User: The target is shikimate kinase from Bacilli: MNDNPFYIVGFMGTGKSTLFSFLKEYGEVIDLDLVIESMTGMEIATYFDRYGESAFRDVESKVLQQVTADYILTGGGVVERSENICWMRERGTMIHLNLPFDMCWERIKDSARPLVKRGREDVHALFQRRDQLYRKASVSIDASQSPEDIAKQIIRIKGEKV
The starting design is a 74-residue minibinder: GLEELRGYNQELFLRFLDAETQEEKERIFLEFIKIYKRIASQEGEEEQEKIRKYYKLAKKNYFRFNPELRRLNQ

The two are predicted to dock like this:
Amino acid sequence: MNDNPFYIVGFMGTGKSTLFSFLKEYGEVIDLDLVIESMTGMEIATYFDRYGESAFRDVESKVLQQVTADYILTGGGVVERSENICWMRERGTMIHLNLPFDMCWERIKDSARPLVKRGREDVHALFQRRDQLYRKASVSIDASQSPEDIAKQIIRIKGEKV
Amino acid sequence: GLEELRGYNQELFLRFLDAETQEEKERIFLEFIKIYKRIASQEGEEEQEKIRKYYKLAKKNYFRFNPELRRLNQ
Repeated sequence: MNDNPFYIVGFMGTGKSTLFSFLKEYGEVIDLDLVIESMTGMEIATYFDRYGESAFRDVESKVLQQVTADYILTGGGVVERSENICWMRERGTMIHLNLPFDMCWERIKDSARPLVKRGREDVHALFQRRDQLYRKASVSIDASQSPEDIAKQIIRIKGEKV
Repeated sequence: GLEELRGYNQELFLRFLDAETQEEKERIFLEFIKIYKRIASQEGEEEQEKIRKYYKLAKKNYFRFNPELRRLNQ
């Protein structure tokens, strides 16, 4: 049983999905968005369109509280509900992948994500609003490092918190 | 088809998340298996393979939420 899950949070472009491949060599990894998609049978964007953001956040909170693993990768919007921040900090360790907006943008600007197609200004506004929420994390890690080095840092920190 | 399965999966999953007893969770999981089998039997060979892959992934995640469901596994 996992009694100190590491919840990985961060804005789009910080490399959360890339970390999955590296972390799985060292423990059980869950990507929360992928779990929700597999169980509902639809992409997150489709869920938003069909049922609305509030309904998605309800499912996200329930899933967050009912799964456990050594490492839990979360969606960029998980911090939108304060109860999720409280859960992650109280039941485990909340890890912020910290990357300046300009670097996030350079990584995502050519992606097919709907929000990115709305333009840099809209994405920047979302980043600014969420950045204050991510900073409530227990630990902040410089996400400009390689994914391998980020994973090694996370693994080292978790070993120290045994 | 797969579209119909997605509708049922969402409804079943929400009920599963809210279920308060092991017996309720087990009933919902058995319903998932039954619906998968019905929908898979209605499709051509290529779509059956996609549905089979989806079933395996969803089942793995049900076991993550509730390991005791493994004893109901076919």
How does it sit on the target?

Reply: The structures and binding outcomes here all come from computation, not measurement. Binder helices 1 and 3 lie against a largely helical surface. From helix 1, Q10 meets target T40, F13 and L17 cover target M39, K62 and V63, and D18 forms a salt bridge with target K62. From helix 3, N61 and Y62 rest on target M39, R64 pairs with target E28, and F65 lies against target V35, V63, Q66 and V67. Residues belong to the binder unless marked as the target's.

User: Where does the R6K variant stand relative to the start?

Reply: Far ahead in predicted binding, so it becomes the current lead. In helix 1, arginine only grazes target G41, whereas lysine settles against it, and Q10 gains a hydrogen bond to target Y51. Lysine keeps the positive charge with a slimmer tip, which may fit this target loop better.

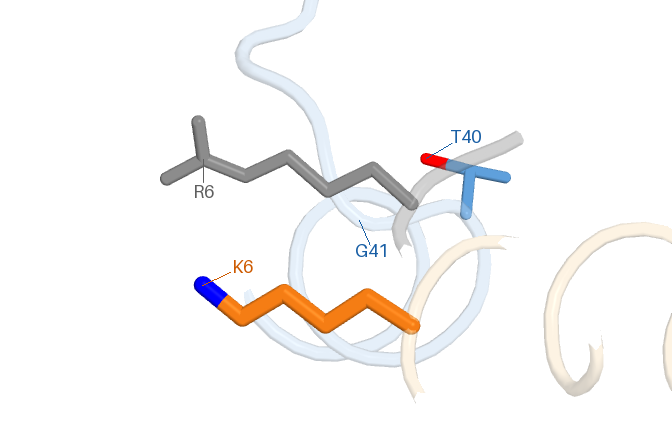
R6K beside target T40 and G41, with the old side chain gray, the new one orange and target residues blue. Dashes in these pictures mark polar contacts in a single prediction; the text follows the consensus of the predictions, so the two can differ.

User: Would Q10L, L17M and D18N disrupt binding?

Reply: Yes, severely, according to the prediction. These helix 1 changes remove the amide that bonds to target Y51, the leucine against target K62 and V63, and the charge paired with target K62. No reliable pose emerges, and the blame cannot be divided.

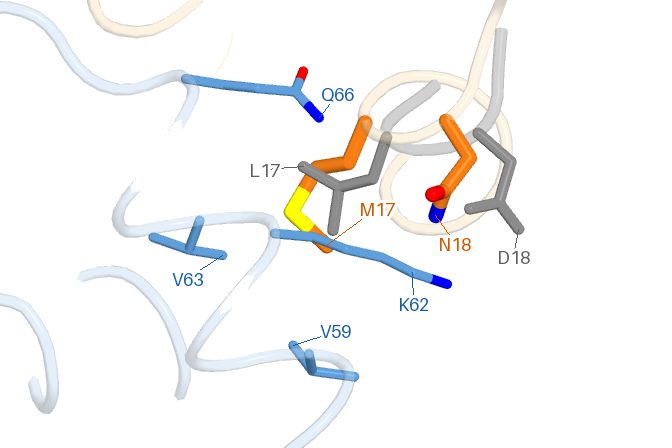
L17M and D18N laid onto the earlier pose, near target V59, K62, V63 and Q66.

User: Will the target be bound less tightly after Q10I, K25L and A58F?

Reply: Yes, far less tightly, the prediction suggests. Isoleucine and leucine cannot replace the hydrogen bonds from Q10 to target Y51 and from K25, in helix 2, to target Q66. In helix 3, phenylalanine may crowd target M39 where alanine fits. Without a dependable pose, these remain guesses.

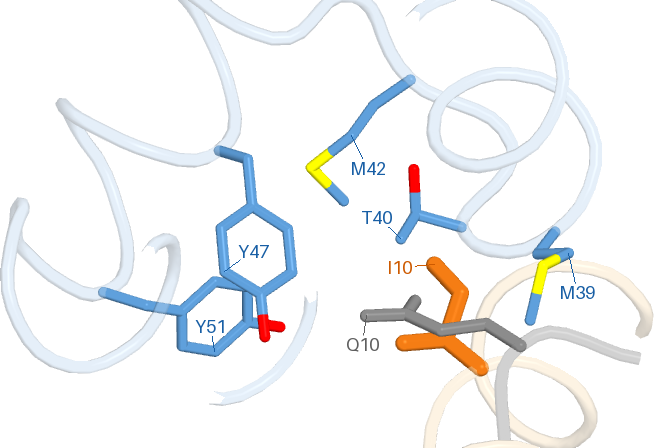
Q10I near target T40, M42, Y47 and Y51.

User: Quick check on F65L: gain, loss, or wash?

Reply: A predicted gain, and it joins R6K in the current lead. This helix 3 leucine gives up target V35 but keeps target V63, Q66 and V67, while F13 adds target T40 and V59. A smaller nonpolar side chain may let helix 1 settle closer.

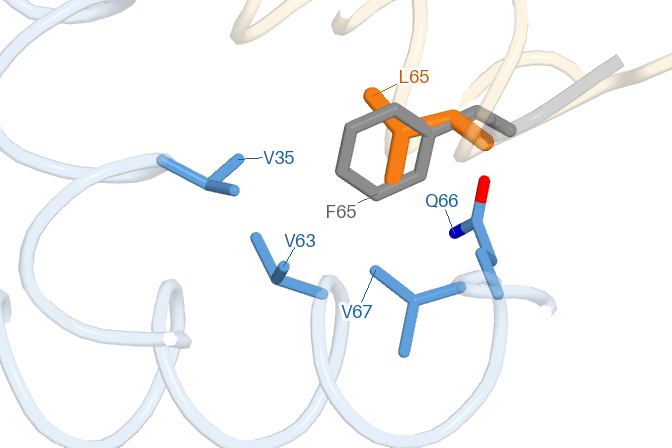
F65L with target V35, V63, Q66 and V67.

User: Does F13M damage the interface?

Reply: Yes, binding is expected to suffer badly. From helix 1, the phenylalanine ring spans target M39, T40, V59 and V63; methionine retains only target M39. L17 picks up target M39, but K6, Y54 and L57 lose contacts. A thin, flexible chain probably cannot fill the ring's space.

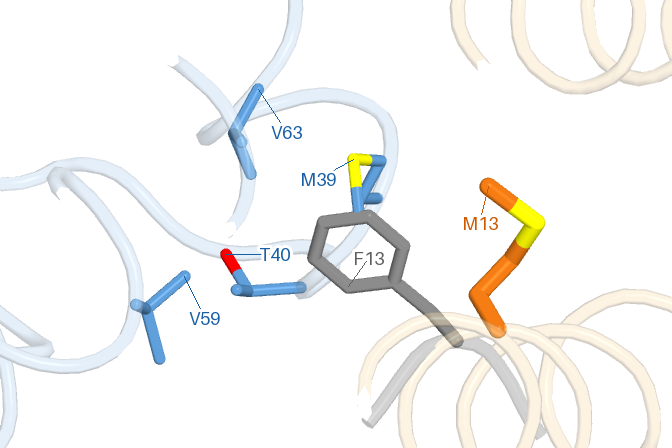
F13M with target M39, T40, V59 and V63.

User: Where does a variant with Q10F, L17R and L65T stand against the current lead?

Reply: Far behind in the predictions, with no trustworthy pose. Q10F adds bulk by target T40, L17R brings positive charge toward target K62, and L65T puts a small polar group by target V63 and V67. Any of these could contribute.

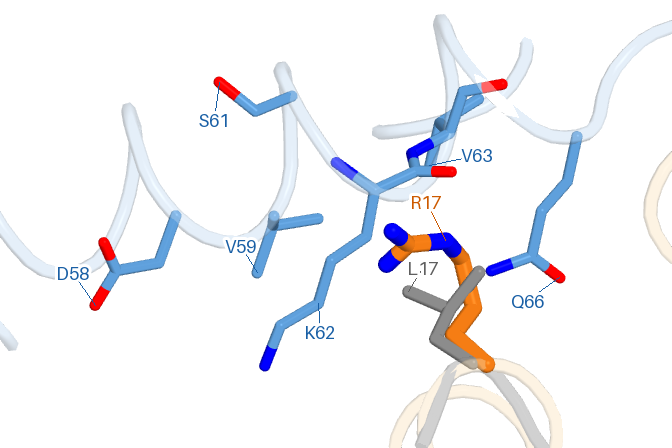
L17R laid onto the earlier pose, near target V59, K62, V63 and Q66.

User: Would F63T disrupt binding?

Reply: No, modelled binding looks undisturbed, and the current lead stays. F63 in helix 3 merely brushes target T68, and threonine makes no lasting contact, while A58 gains one with target M39. The ring appears to add little to the interface.

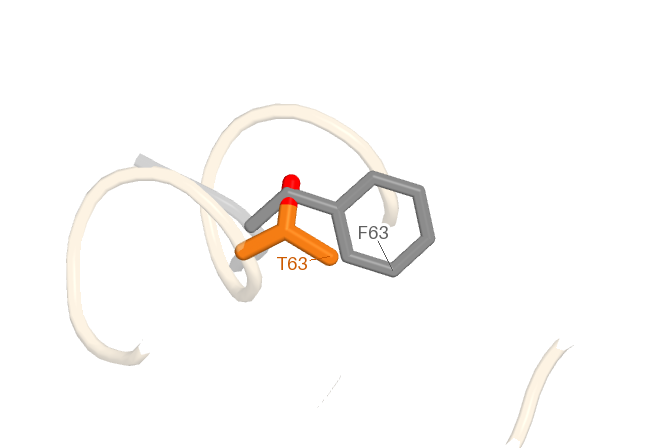
F63T, with no target residue close enough to draw.

User: Will the target be bound less tightly after L65D?

Reply: Yes, predicted binding is far weaker. Leucine lies against target V63, Q66 and V67, whereas the aspartate variant cannot be placed reliably. Burying a charge beside those valines would probably cost it its surrounding water with little in return.

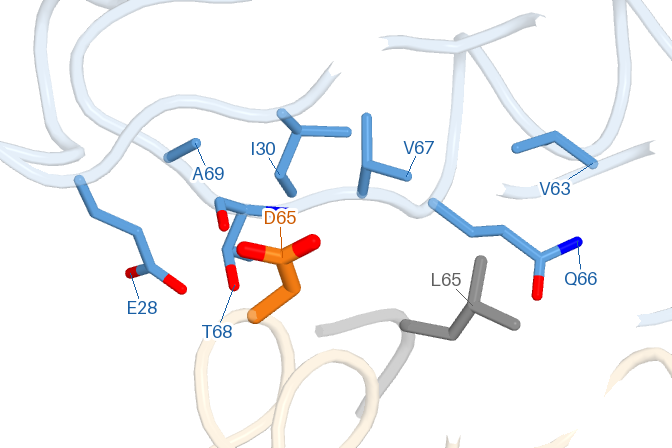
L65D laid onto the earlier pose, near target E28, V63, Q66 and V67.

User: Y62E: gain, loss, or wash?

Reply: A large computed loss. The helix 3 tyrosine leans on target M39, but glutamate finds no steady partner, presumably because it suits that nonpolar side chain poorly. The binder shifts: E3 pairs with target R50 and Q10 moves from target T40 to target Y47, while K6 leaves target G41 and F13 leaves target V63.

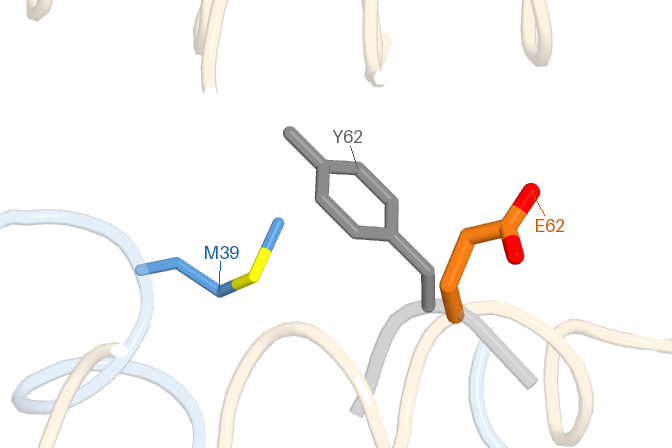
Y62E beside target M39.

User: Does N61V damage the interface?

Reply: No, binding is predicted to hold, though the change is not kept. In helix 3, valine preserves asparagine's packing against target V35 and M39 without its hydrogen bond to target S38, so that bond seems dispensable. Elsewhere, A58 and R64 gain contacts while K6, F13 and L65 lose some.

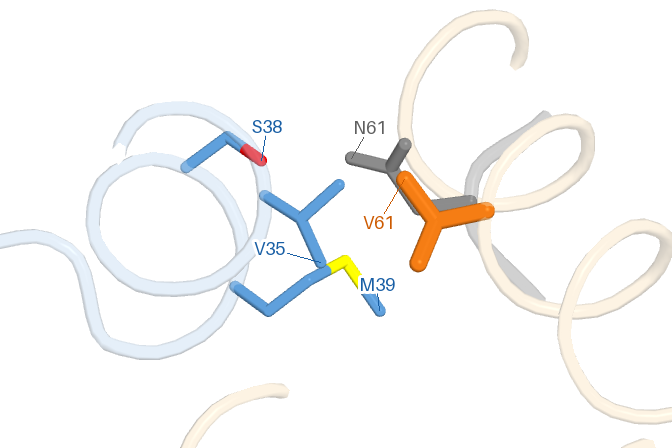
N61V with target V35, S38 and M39.

User: Where does N61E stand relative to the current lead?

Reply: Far behind in predicted binding. Glutamate touches target V35, S38 and M39 without asparagine's hydrogen bond, R64 loses its backbone hydrogen bonds with target T68, and L65 leaves target V63. Since valine is tolerated, the likely problem is extra length or charge beside nonpolar residues.

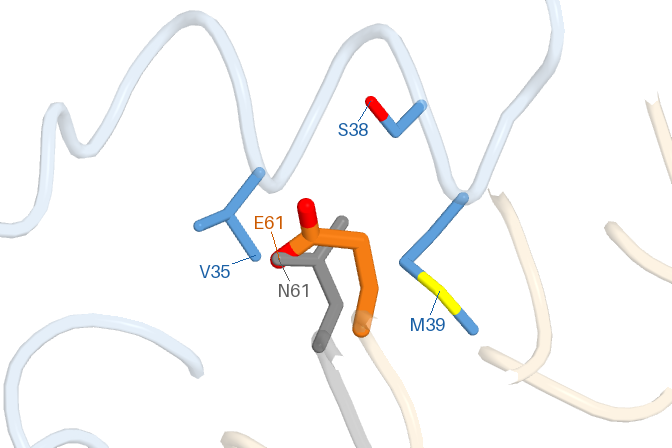
N61E with target V35, S38 and M39.

User: Would Q10V, F13V and Y62N disrupt binding?

Reply: Yes, predicted binding drops sharply, and no convincing pose remains. All three side chains shrink, probably uncovering the surface around target M39 and T40. Single changes at 13 and 62 already fare badly, making those positions suspects, but this trial isolates neither.

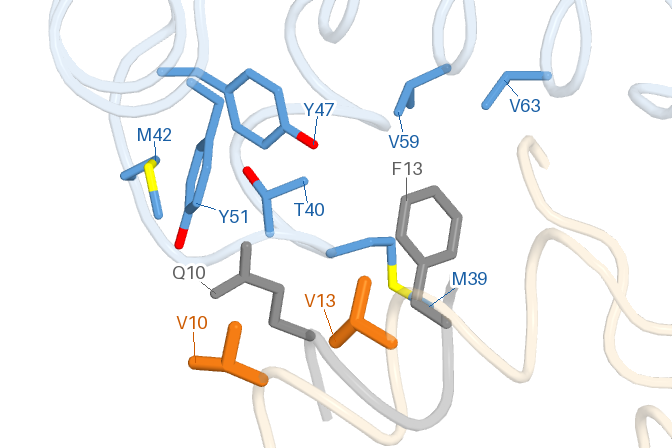
Q10V and F13V laid onto the earlier pose, near target M39, T40, Y51 and V63.

User: Will the target be bound less tightly after N9L, F13Y and Y62T?

Reply: Yes, much weaker binding is expected, and the pose is uncertain. N9 in helix 1 only skims target M39, whereas F13 and Y62 rest against it. Adding a hydroxyl in the largely nonpolar site at 13, or removing the ring at 62, could be responsible.

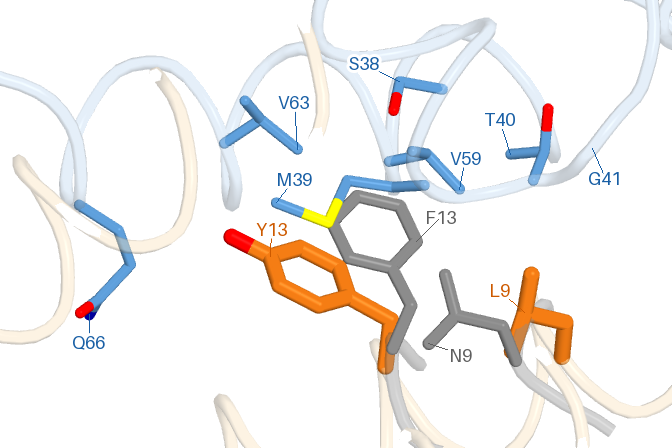
F13Y and N9L near target M39, T40, V59 and V63.

User: Is L57N a gain, a loss, or a wash?

Reply: A predicted wash, so the current lead stays. This helix 3 position trades packing against target S38 for a hydrogen bond to it, suggesting room for polar side chains. K6 loses target G41 at no evident cost.

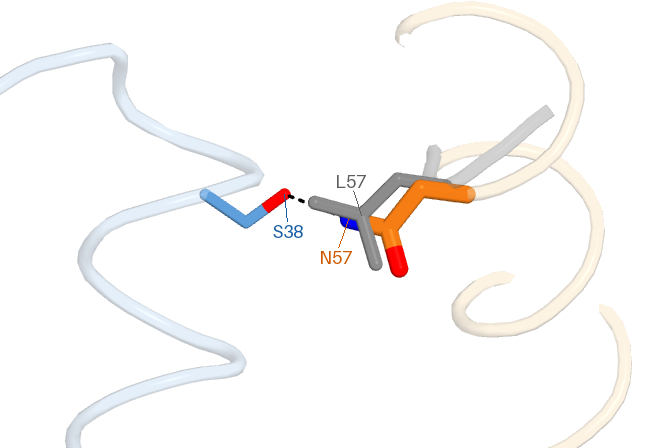
L57N beside target S38.

User: Do Q10M, F16W and L65M damage the interface?

Reply: No, computed binding holds, but they are not carried forward. M10 keeps target T40 and adds target M42, Y47 and Y51. Either ring at 16, in helix 1, hardly reaches target Q66. M65 loses target V63, and F13 loses target V59, so gains and losses may cancel.

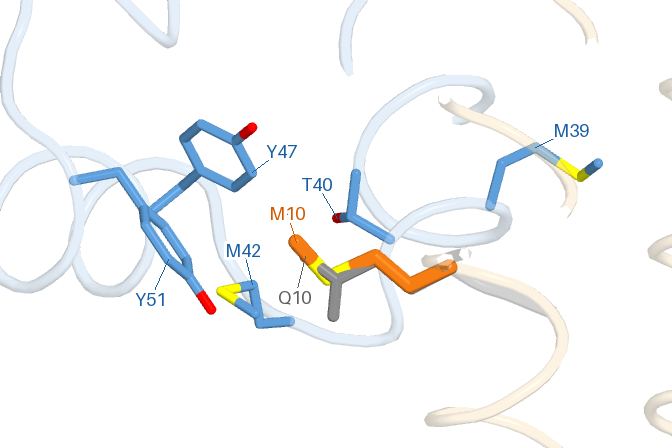
Q10M with target T40, M42, Y47 and Y51.

User: Where does N9Q stand against the current lead?

Reply: Far behind, by prediction. A glancing contact with target M39 becomes one with target T40, and the binder shifts. Q10 moves from target T40 to target Y47 and Y51, K6 leaves target G41, and F13 leaves target V63. The faint contacts at position 9 do not explain so large an effect.

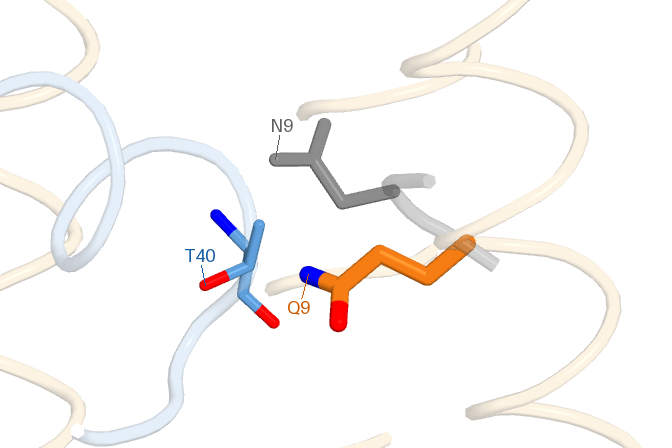
N9Q near target T40, with the old binder laid onto the new pose.

User: Would D18Y, K25H and Y62M disrupt binding?

Reply: Yes, modelled binding is badly disrupted. Y18 touches target K62 but cannot form the salt bridge, and H25 loses the hydrogen bond to target Q66. M62 still meets target M39, while K6, F13 and Y54 lose contacts. The missing polar pairings may matter, though no change is tested alone.

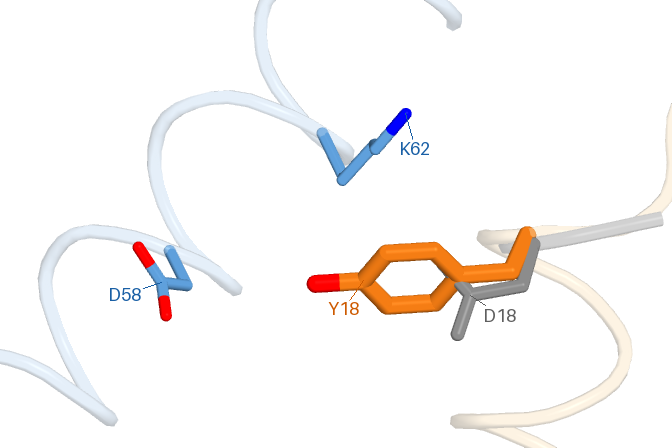
D18Y near target D58 and K62.

User: Will the target be bound less tightly after L5F, Q10H and L57E?

Reply: No, tighter binding is predicted, and this becomes the current lead. Position 5 in helix 1 has no stable target contact before or after. H10 keeps target T40 and adds packing against target Y51, while E57 swaps packing for a hydrogen bond with target S38. Both could help, but similar contacts appear in variants that only draw level, so the credit stays with the group.

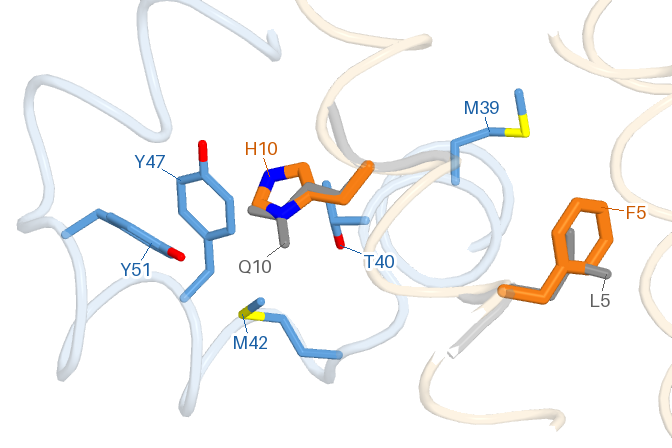
Q10H and L5F, with target T40, M42, Y47 and Y51.

User: Which design is best overall?

Reply: The one carrying L5F, R6K, Q10H, L57E and F65L, which has a confidently modelled interface and far better predicted binding than the start.
Its sequence is: GLEEFKGYNHELFLRFLDAETQEEKERIFLEFIKIYKRIASQEGEEEQEKIRKYYKEAKKNYFRLNPELRRLNQ

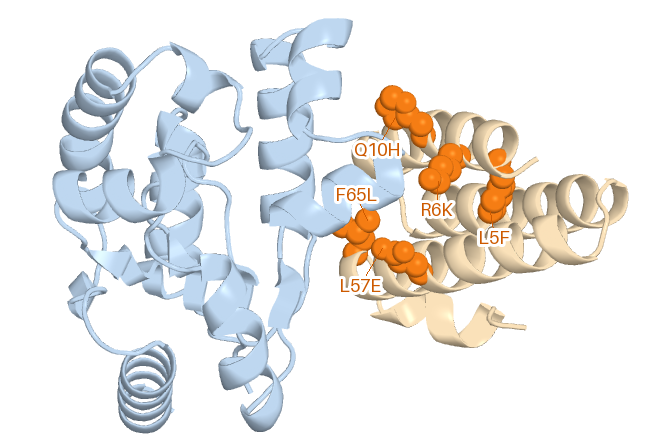
The whole final complex, with the target pale blue, the binder pale orange and side chains that differ from the start as orange spheres.

User: What does this target want from a binder?

Reply: The predictions favor nonpolar cover over target M39, V59, V63 and V67: phenylalanine at 13, tyrosine at 62, and leucine ahead of phenylalanine at 65. Around that core, they favor lysine over arginine at 6, accept a compact neutral residue at 61, and accommodate histidine at 10 and a hydrogen-bonding side chain at 57. The best design also keeps L17 against target V63, D18 paired with target K62, K25 with target Q66, and R64 with target E28, although their separate contributions are untested.

The predictions argue against negative charge at 61, 62 or 65, against replacing the F13 ring, and against lengthening N9 to glutamine, however mild that change looks.